Scientist: We have a nanobody designed against an archaeal phosphotyrosine protein phosphatase, with both chains numbered sequentially.

The target sequence is: MKLLFVCTANSDRSPTAEEVFKDKHETKSAGIFERSNTVLTRALIKWADKIFCMQEVHKEVALEIEPNAVDKIIVLGIEDIYSRGDPILIKELKKKVGKYLDLE

The starting nanobody is: EVQLVESGGGQVETGGSLRLSCQASGSGKGLIWEAWFRQRPGKEREFVATISAENGIGTYGSSVKGRFTISRDNAKSTVYLQMNSLKPEDTAVYYCYARGLKSHSWGQGTQVTVSS

The predicted pose of the binder on its target:
Amino acid sequence: MKLLFVCTANSDRSPTAEEVFKDKHETKSAGIFERSNTVLTRALIKWADKIFCMQEVHKEVALEIEPNAVDKIIVLGIEDIYSRGDPILIKELKKKVGKYLDLE
Amino acid sequence: EVQLVESGGGQVETGGSLRLSCQASGSGKGLIWEAWFRQRPGKEREFVATISAENGIGTYGSSVKGRFTISRDNAKSTVYLQMNSLKPEDTAVYYCYARGLKSHSWGQGTQVTVSS
Repeated sequence: MKLLFVCTANSDRSPTAEEVFKDKHETKSAGIFERSNTVLTRALIKWADKIFCMQEVHKEVALEIEPNAVDKIIVLGIEDIYSRGDPILIKELKKKVGKYLDLE
Repeated sequence: EVQLVESGGGQVETGGSLRLSCQASGSGKGLIWEAWFRQRPGKEREFVATISAENGIGTYGSSVKGRFTISRDNAKSTVYLQMNSLKPEDTAVYYCYARGLKSHSWGQGTQVTVSS
């Protein structure tokens, strides 16, 4: 499954999620800021089967770019308080993303 | 699956206000978030507003931010869109959308016409 993870700057939350799920899925990550390492684009949104936004503001930007993505957007509610690779962040990601994935 | 019925559309002059309603029925438990979209004649569907079922946080499209407010009455299973300072470019069919964990639903649409 093609999974896109979206946070603000593409520095901590979304790259961590990209790494966590890459073994079983095709994963990418993006940020909503112009200076992100990978900036969220319509092409990325269309590429994805599911889009996991960390917070409501990321959903807002994604829907502004591509309203037709509405059916594949999920908001995780993961705040910007974690460094990249934080074990607590990884645990939260596995828990919250897992309930939306078709795992068996 | 949730069934959605929109109401409150109509004709209003520029600068006026309308309030749209979207009532959810059927198996509406387990909704994650709800939204309004619109489609202007000959245009693609646009995002207008969303509201989270969990925390009530609203999000808005840039063309309506500051003028439109999304809200929910949980007792009535109804989502509202308060539209103020209406402009001719707000003329569209407005659609309610509801997202559950595994499913989603669209309403039939309600017409809003803003005259000059």

How does it sit?

Colleague: Every structure and outcome here is a computational prediction, and none comes from an assay. The nanobody covers a mostly helical face of the target. Its Trp33, Phe37, Tyr97 and Trp106 gather around target Val70, while Ile32 and Leu101 rest on target Tyr100. CDR2 and the neighbouring framework follow the helix carrying target Glu56, Lys59, Glu60, Leu63 and Glu64. CDR3 forms hydrogen bonds with target Asp71, in a loop.

Scientist: The first round makes the mutation Ile32→Leu in CDR1, where isoleucine leans on target Tyr100. What happens?

Colleague: It scores above the starting design and becomes the baseline. Leucine meets the same tyrosine. It is the same size as isoleucine but branches farther from the backbone, which may fit the ring more comfortably.

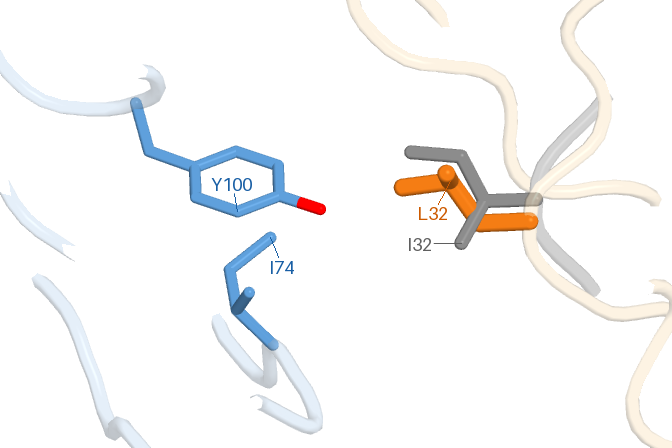
Ile32→Leu beside target Ile74 and Tyr100, with the old side chain gray, the new one orange and target residues blue. Only one of the repeated predictions is pictured each time, with dashes for its possible hydrogen bonds; a bond that most other predictions lack is treated as absent in the text.

Scientist: What about Leu32→Phe, Thr50→Ile and Thr59→Val together? Leu32 contacts target Tyr100. In CDR2, Thr50 hydrogen-bonds to target Lys59, and Thr59 lies against target Glu56 and Glu60.

Colleague: That scores far below the baseline, with no reliable binding pose. Removing two hydroxyls beside charged residues could be costly, as could the larger ring, but this round cannot separate them.

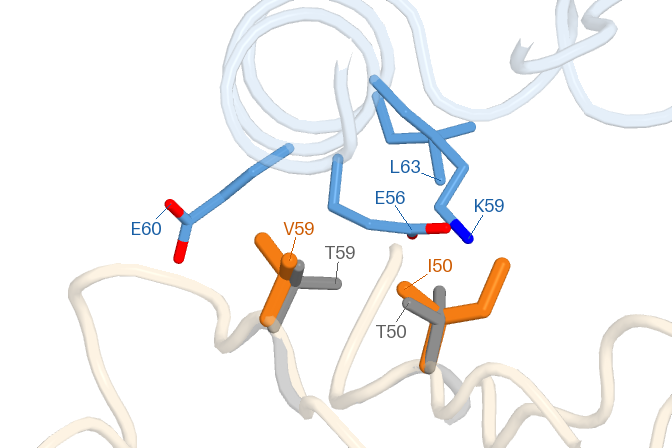
Thr50→Ile and Thr59→Val, laid onto the earlier pose, near target Glu56, Lys59, Glu60 and Leu63.

Scientist: And Leu32→Ser, putting a small polar residue where leucine meets target Tyr100?

Colleague: The result is below the baseline. Serine only grazes the tyrosine, and binder Tyr60 loses its backbone hydrogen bond to target Glu60, although binder Trp33 gains contact with target Ile73. Serine probably offers too little nonpolar surface to cover the ring.

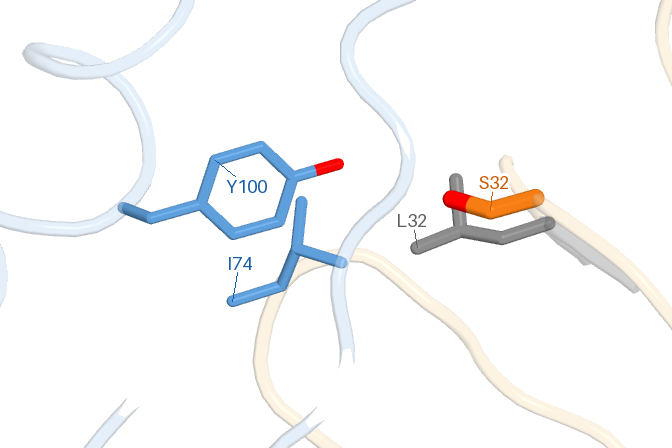
Leu32→Ser near target Ile74 and Tyr100.

Scientist: Suppose Leu32→Phe is made alone, at that same contact with target Tyr100.

Colleague: It falls far below the baseline, and the complex has no dependable pose. This mutation is therefore enough to do the damage without the threonine changes. The site seems to suit a medium aliphatic side chain, with little room for a rigid ring. Leu32 stays.

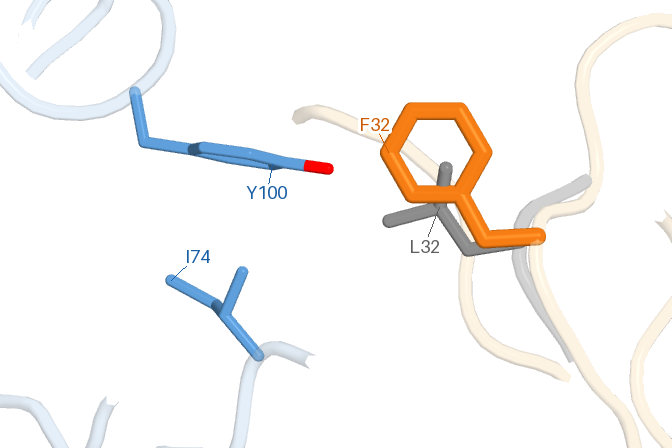
Leu32→Phe near target Ile74 and Tyr100.

Scientist: In CDR3, Leu101 nestles against target Lys99, Tyr100 and Leu103. How does Leu101→Ser fare?

Colleague: Far below the baseline, with the nanobody's placement now uncertain. Leucine can cover the tyrosine ring, the target leucine and the lysine's hydrocarbon stem at once. Serine presumably leaves that patch exposed.

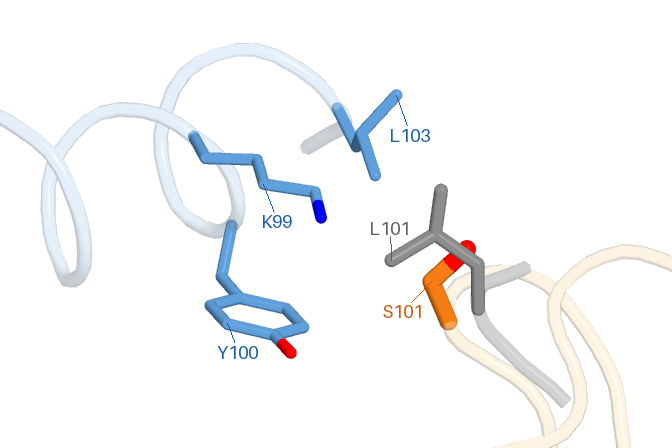
Leu101→Ser, laid onto the earlier pose, beside target Lys99, Tyr100 and Leu103.

Scientist: Binder Arg99, also in CDR3, hydrogen-bonds to the backbone of target Asp71. What does Arg99→Gln do?

Colleague: It scores above the baseline and is carried forward. Glutamine just brushes target Val70 and Asp71, and binder Tyr97 also loses its hydrogen bond to Asp71. In the starting model the arginine lies near target Lys50, so relief from charge repulsion may outweigh the lost bonds.

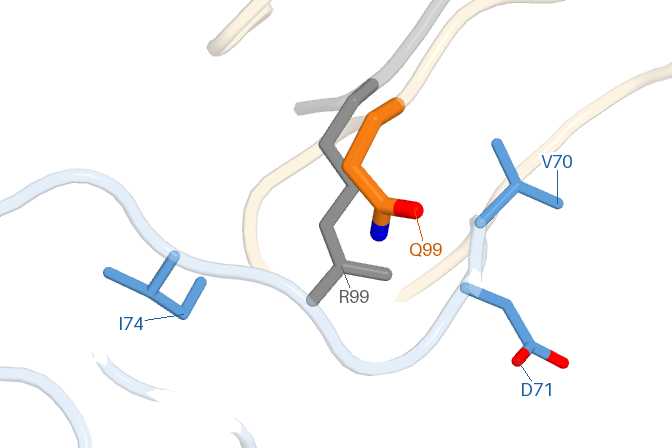
Arg99→Gln near target Val70, Asp71 and Ile74.

Scientist: Take Trp33→Asp, Asn55→Arg and Tyr97→Phe together. Trp33 in CDR1 contacts target Lys59 and Val70, Asn55 in CDR2 skims target Glu56, and Tyr97 in CDR3 rests on Val70.

Colleague: The combination scores far below the baseline and yields no trustworthy pose. Replacing a large ring with a short acid beside a valine is a plausible cause, though none of the three is isolated here.

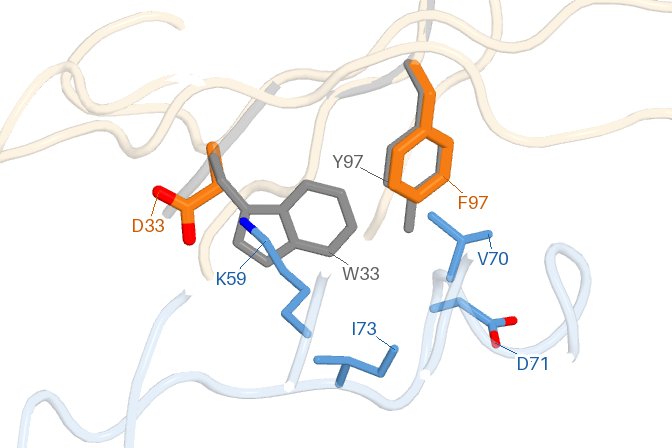
Trp33→Asp and Tyr97→Phe, laid onto the earlier pose, near target Lys59, Val70, Asp71 and Ile73.

Scientist: What of Thr50→Trp, Ser52→His and Thr59→Tyr, all in CDR2? Thr50 bonds to target Lys59, Ser52 lightly touches target Glu56, and Thr59 meets Glu56 and Glu60.

Colleague: They land far below the baseline, without a well-defined complex. Three small side chains become rings close to the target helix, so crowding is likely, but the blame cannot be divided.

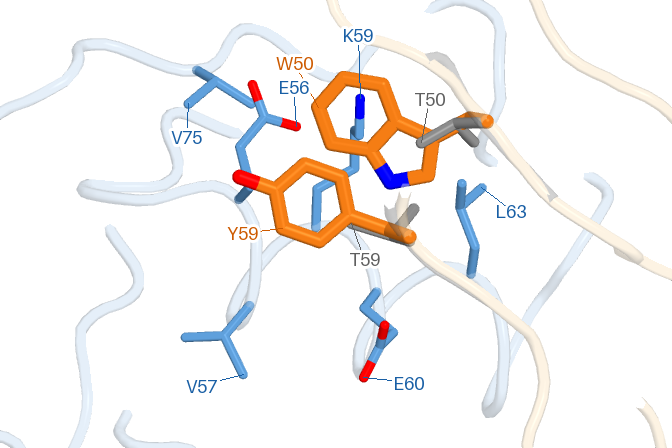
Thr50→Trp and Thr59→Tyr, laid onto the earlier pose, near target Glu56, Lys59, Glu60 and Leu63.

Scientist: Gly58 in CDR2 has no consistent contact with the target. Does Gly58→Thr matter?

Colleague: It does, scoring above the baseline and replacing it. Threonine makes no consistent contact either, and a salt bridge between binder Glu44 and target Arg42 disappears, so the contacts do not explain the gain. Threonine might stiffen the backbone between binder Ile57 and Thr59, which both touch the helix.

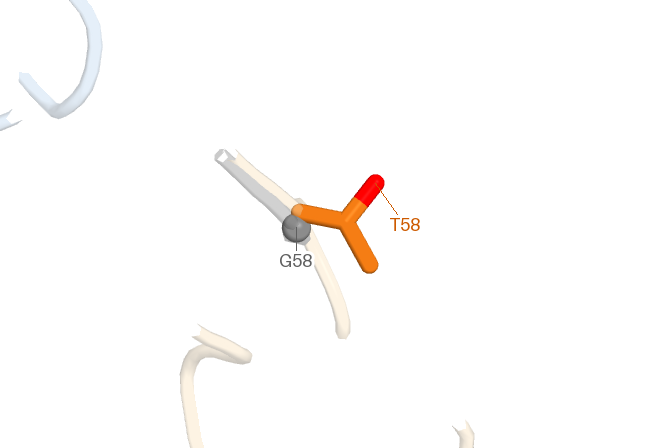
Gly58→Thr, with no target residue close enough to be drawn.

Scientist: Binder Ser103 in CDR3 also lacks a lasting contact. How about Ser103→Gly?

Colleague: That scores below the baseline, so serine stays. Glycine remains clear of the target, while binder Tyr97 regains its hydrogen bond to target Asp71. The contacts give no reason for the drop, though a looser loop is possible.

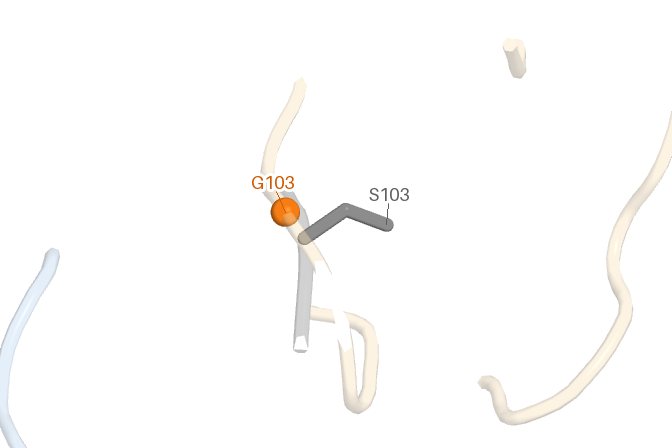
Ser103→Gly, with no target residue near enough to show.

Scientist: Now combine Trp33→Phe, Gly100→Leu and Ser103→Gly. Trp33 lies against target Lys59 and Val70, and neither CDR3 residue has a stable contact.

Colleague: This set scores above the baseline, and all three mutations are kept. Phe33 holds on to Val70 but no longer reaches Lys59, while binder Leu100 and Gly103 make no lasting contacts. The smaller ring may fit better, or CDR3 may settle differently. Since Ser103→Gly is unfavorable alone, the gain probably involves one or both of its partners, but neither can claim it individually.

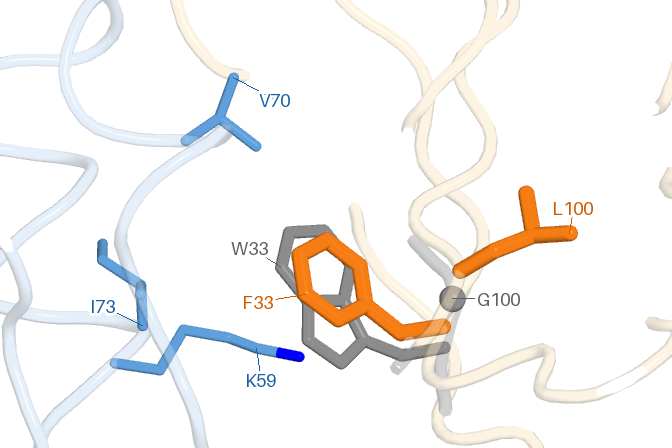
Trp33→Phe and Gly100→Leu, with target Lys59, Val70 and Ile73.

Scientist: Binder Tyr97 presses against target Val70. What follows from Tyr97→Met?

Colleague: The design scores far below the baseline. Methionine still touches Val70, so a missing contact is not the explanation. A flat, rigid ring may enclose the valine or support neighbouring binder residues better than a flexible chain does.

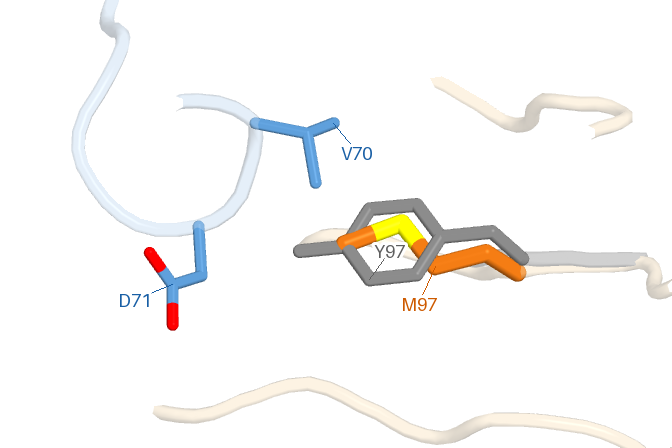
Tyr97→Met near target Val70 and Asp71.

Scientist: And Lys102→Thr in CDR3, where the lysine lies along target Leu103?

Colleague: It scores about level with the baseline, which keeps its lysine. Threonine loses the contact with Leu103, suggesting that this contact contributes little to predicted binding.

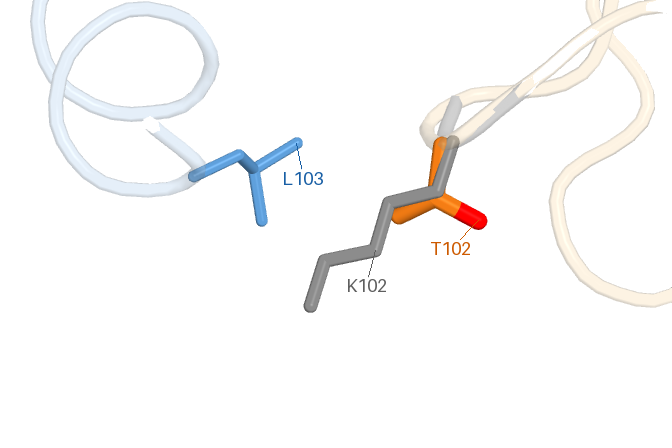
Lys102→Thr beside target Leu103.

Scientist: Binder Thr59 sits against target Glu56 and Glu60. Where does Thr59→Arg put us?

Colleague: Far below the baseline, with no credible pose. A positive charge looks attractive beside two glutamates, but arginine is long, and target Lys59 is nearby too. It may simply not fit where threonine lies close to the helix.

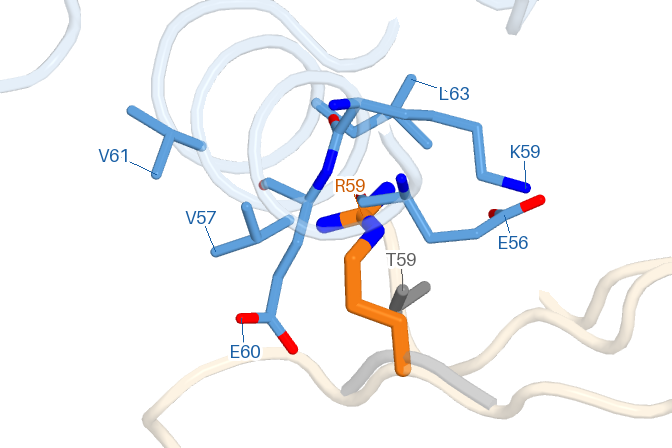
Thr59→Arg, laid onto the earlier pose, near target Glu56, Lys59, Glu60 and Leu63.

Scientist: Binder Gln99 makes only glancing contact with target Val70 and Asp71. What about Gln99→His?

Colleague: The two score about the same, and glutamine is retained. Histidine sits more fully against Asp71 without any evident benefit. Both are largely neutral, which fits the idea that shedding arginine's charge matters more than adding contact here.

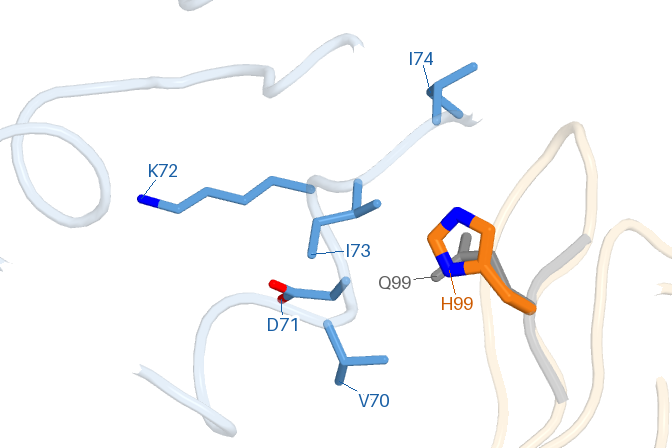
Gln99→His near target Val70, Asp71, Lys72, Ile73 and Ile74.

Scientist: Consider Thr50→Tyr alone, at the binder threonine that touches and hydrogen-bonds to target Lys59.

Colleague: It scores far below the baseline, and no convincing pose emerges. Tyrosine has a hydroxyl too, but at the far end of a bulky ring. It probably overshoots the lysine and crowds the helix.

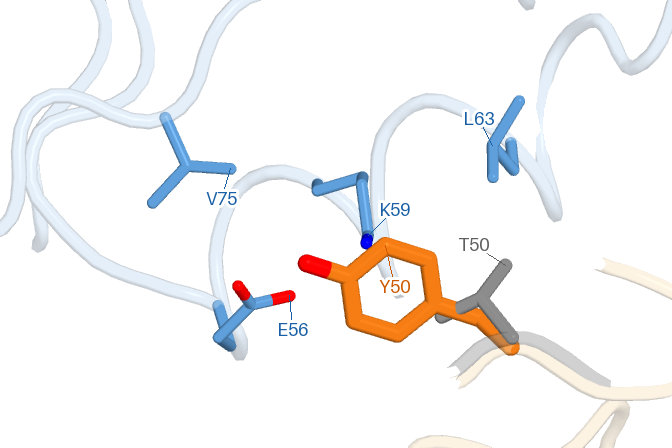
Thr50→Tyr, laid onto the earlier pose, near target Glu56, Lys59, Leu63 and Val75.

Scientist: Binder Phe33 rests on target Val70. What does Phe33→Tyr give?

Colleague: A design that scores below the baseline. Tyrosine keeps the Val70 contact, reaches target Lys59 and adds a hydrogen bond to the Val70 backbone. Those additions do not account for the decline. Perhaps burying the hydroxyl costs more than its bond returns.

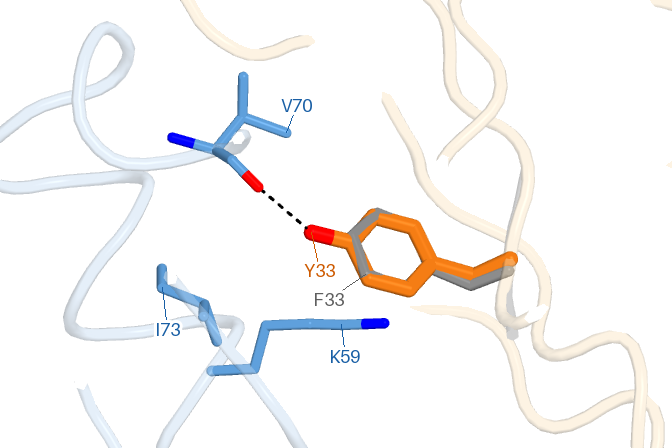
Phe33→Tyr near target Lys59, Val70 and Ile73.

Scientist: And Phe33→Glu, replacing that ring on target Val70 with an acid?

Colleague: That comes in far below the baseline, with the pose no longer reliable. Although target Lys59 is close, glutamate likely strips nonpolar cover from the valine and puts a charge where water is scarce. This agrees with the earlier combination containing Trp33→Asp.

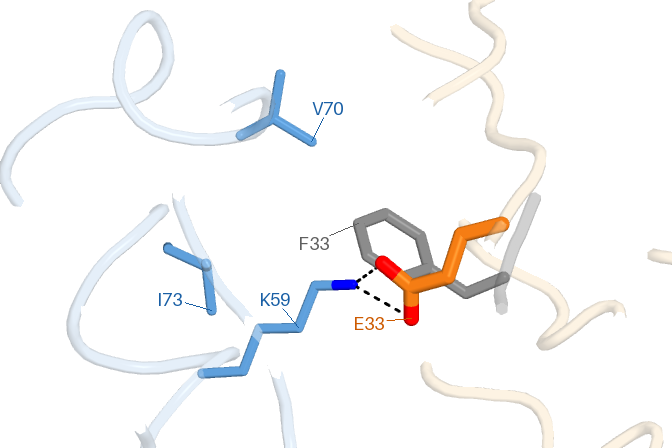
Phe33→Glu near target Lys59, Val70 and Ile73.

Scientist: Which design comes out best overall?

Colleague: The one carrying Ile32→Leu, Trp33→Phe, Gly58→Thr, Arg99→Gln, Gly100→Leu and Ser103→Gly. It scores far above the starting design, and its interface is predicted with confidence.

Its sequence is: EVQLVESGGGQVETGGSLRLSCQASGSGKGLLFEAWFRQRPGKEREFVATISAENGITTYGSSVKGRFTISRDNAKSTVYLQMNSLKPEDTAVYYCYAQLLKGHSWGQGTQVTVSS

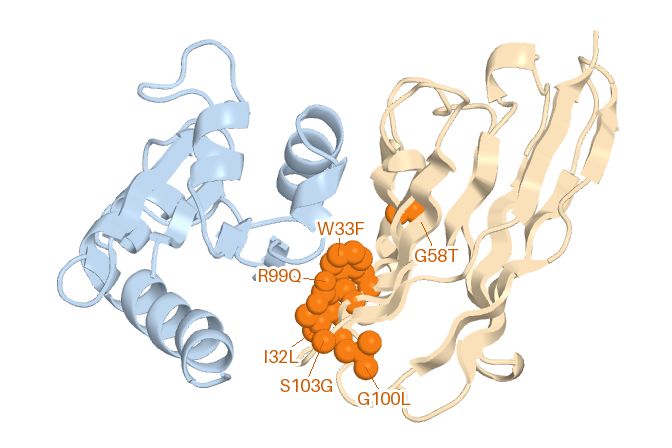
The final complex, with the target pale blue, the binder pale orange and the side chains that differ from the start as orange spheres.

Scientist: So what does this target want from a binder?

Colleague: The predictions favor nonpolar cover over two patches. Target Val70 is surrounded by binder Phe33, Phe37 and Tyr97, with phenylalanine preferred to tyrosine at 33 and tyrosine much preferred to methionine at 97. Target Tyr100 suits leucines at binder positions 32 and 101, the latter also reaching target Leu103.

Along the charged helix, the predictions favor keeping small threonines at binder positions 50 and 59. The framework contributes as well, though these positions are never varied: Phe47 lies on target Glu60, Leu63 and Pro67, Tyr60 and Lys65 bond to Glu60, and Ser62 bonds to Glu64. A neutral polar residue suits binder position 99, and threonine is favored over glycine at 58 without consistently touching the target.

The binder changes to avoid are an aromatic ring at 32, serine at 32 or 101, an acid at 33, and bulky residues at 50 or 59. Extra hydrogen bonds are no guarantee of better predicted binding here, where side-chain size and shape appear to count for more.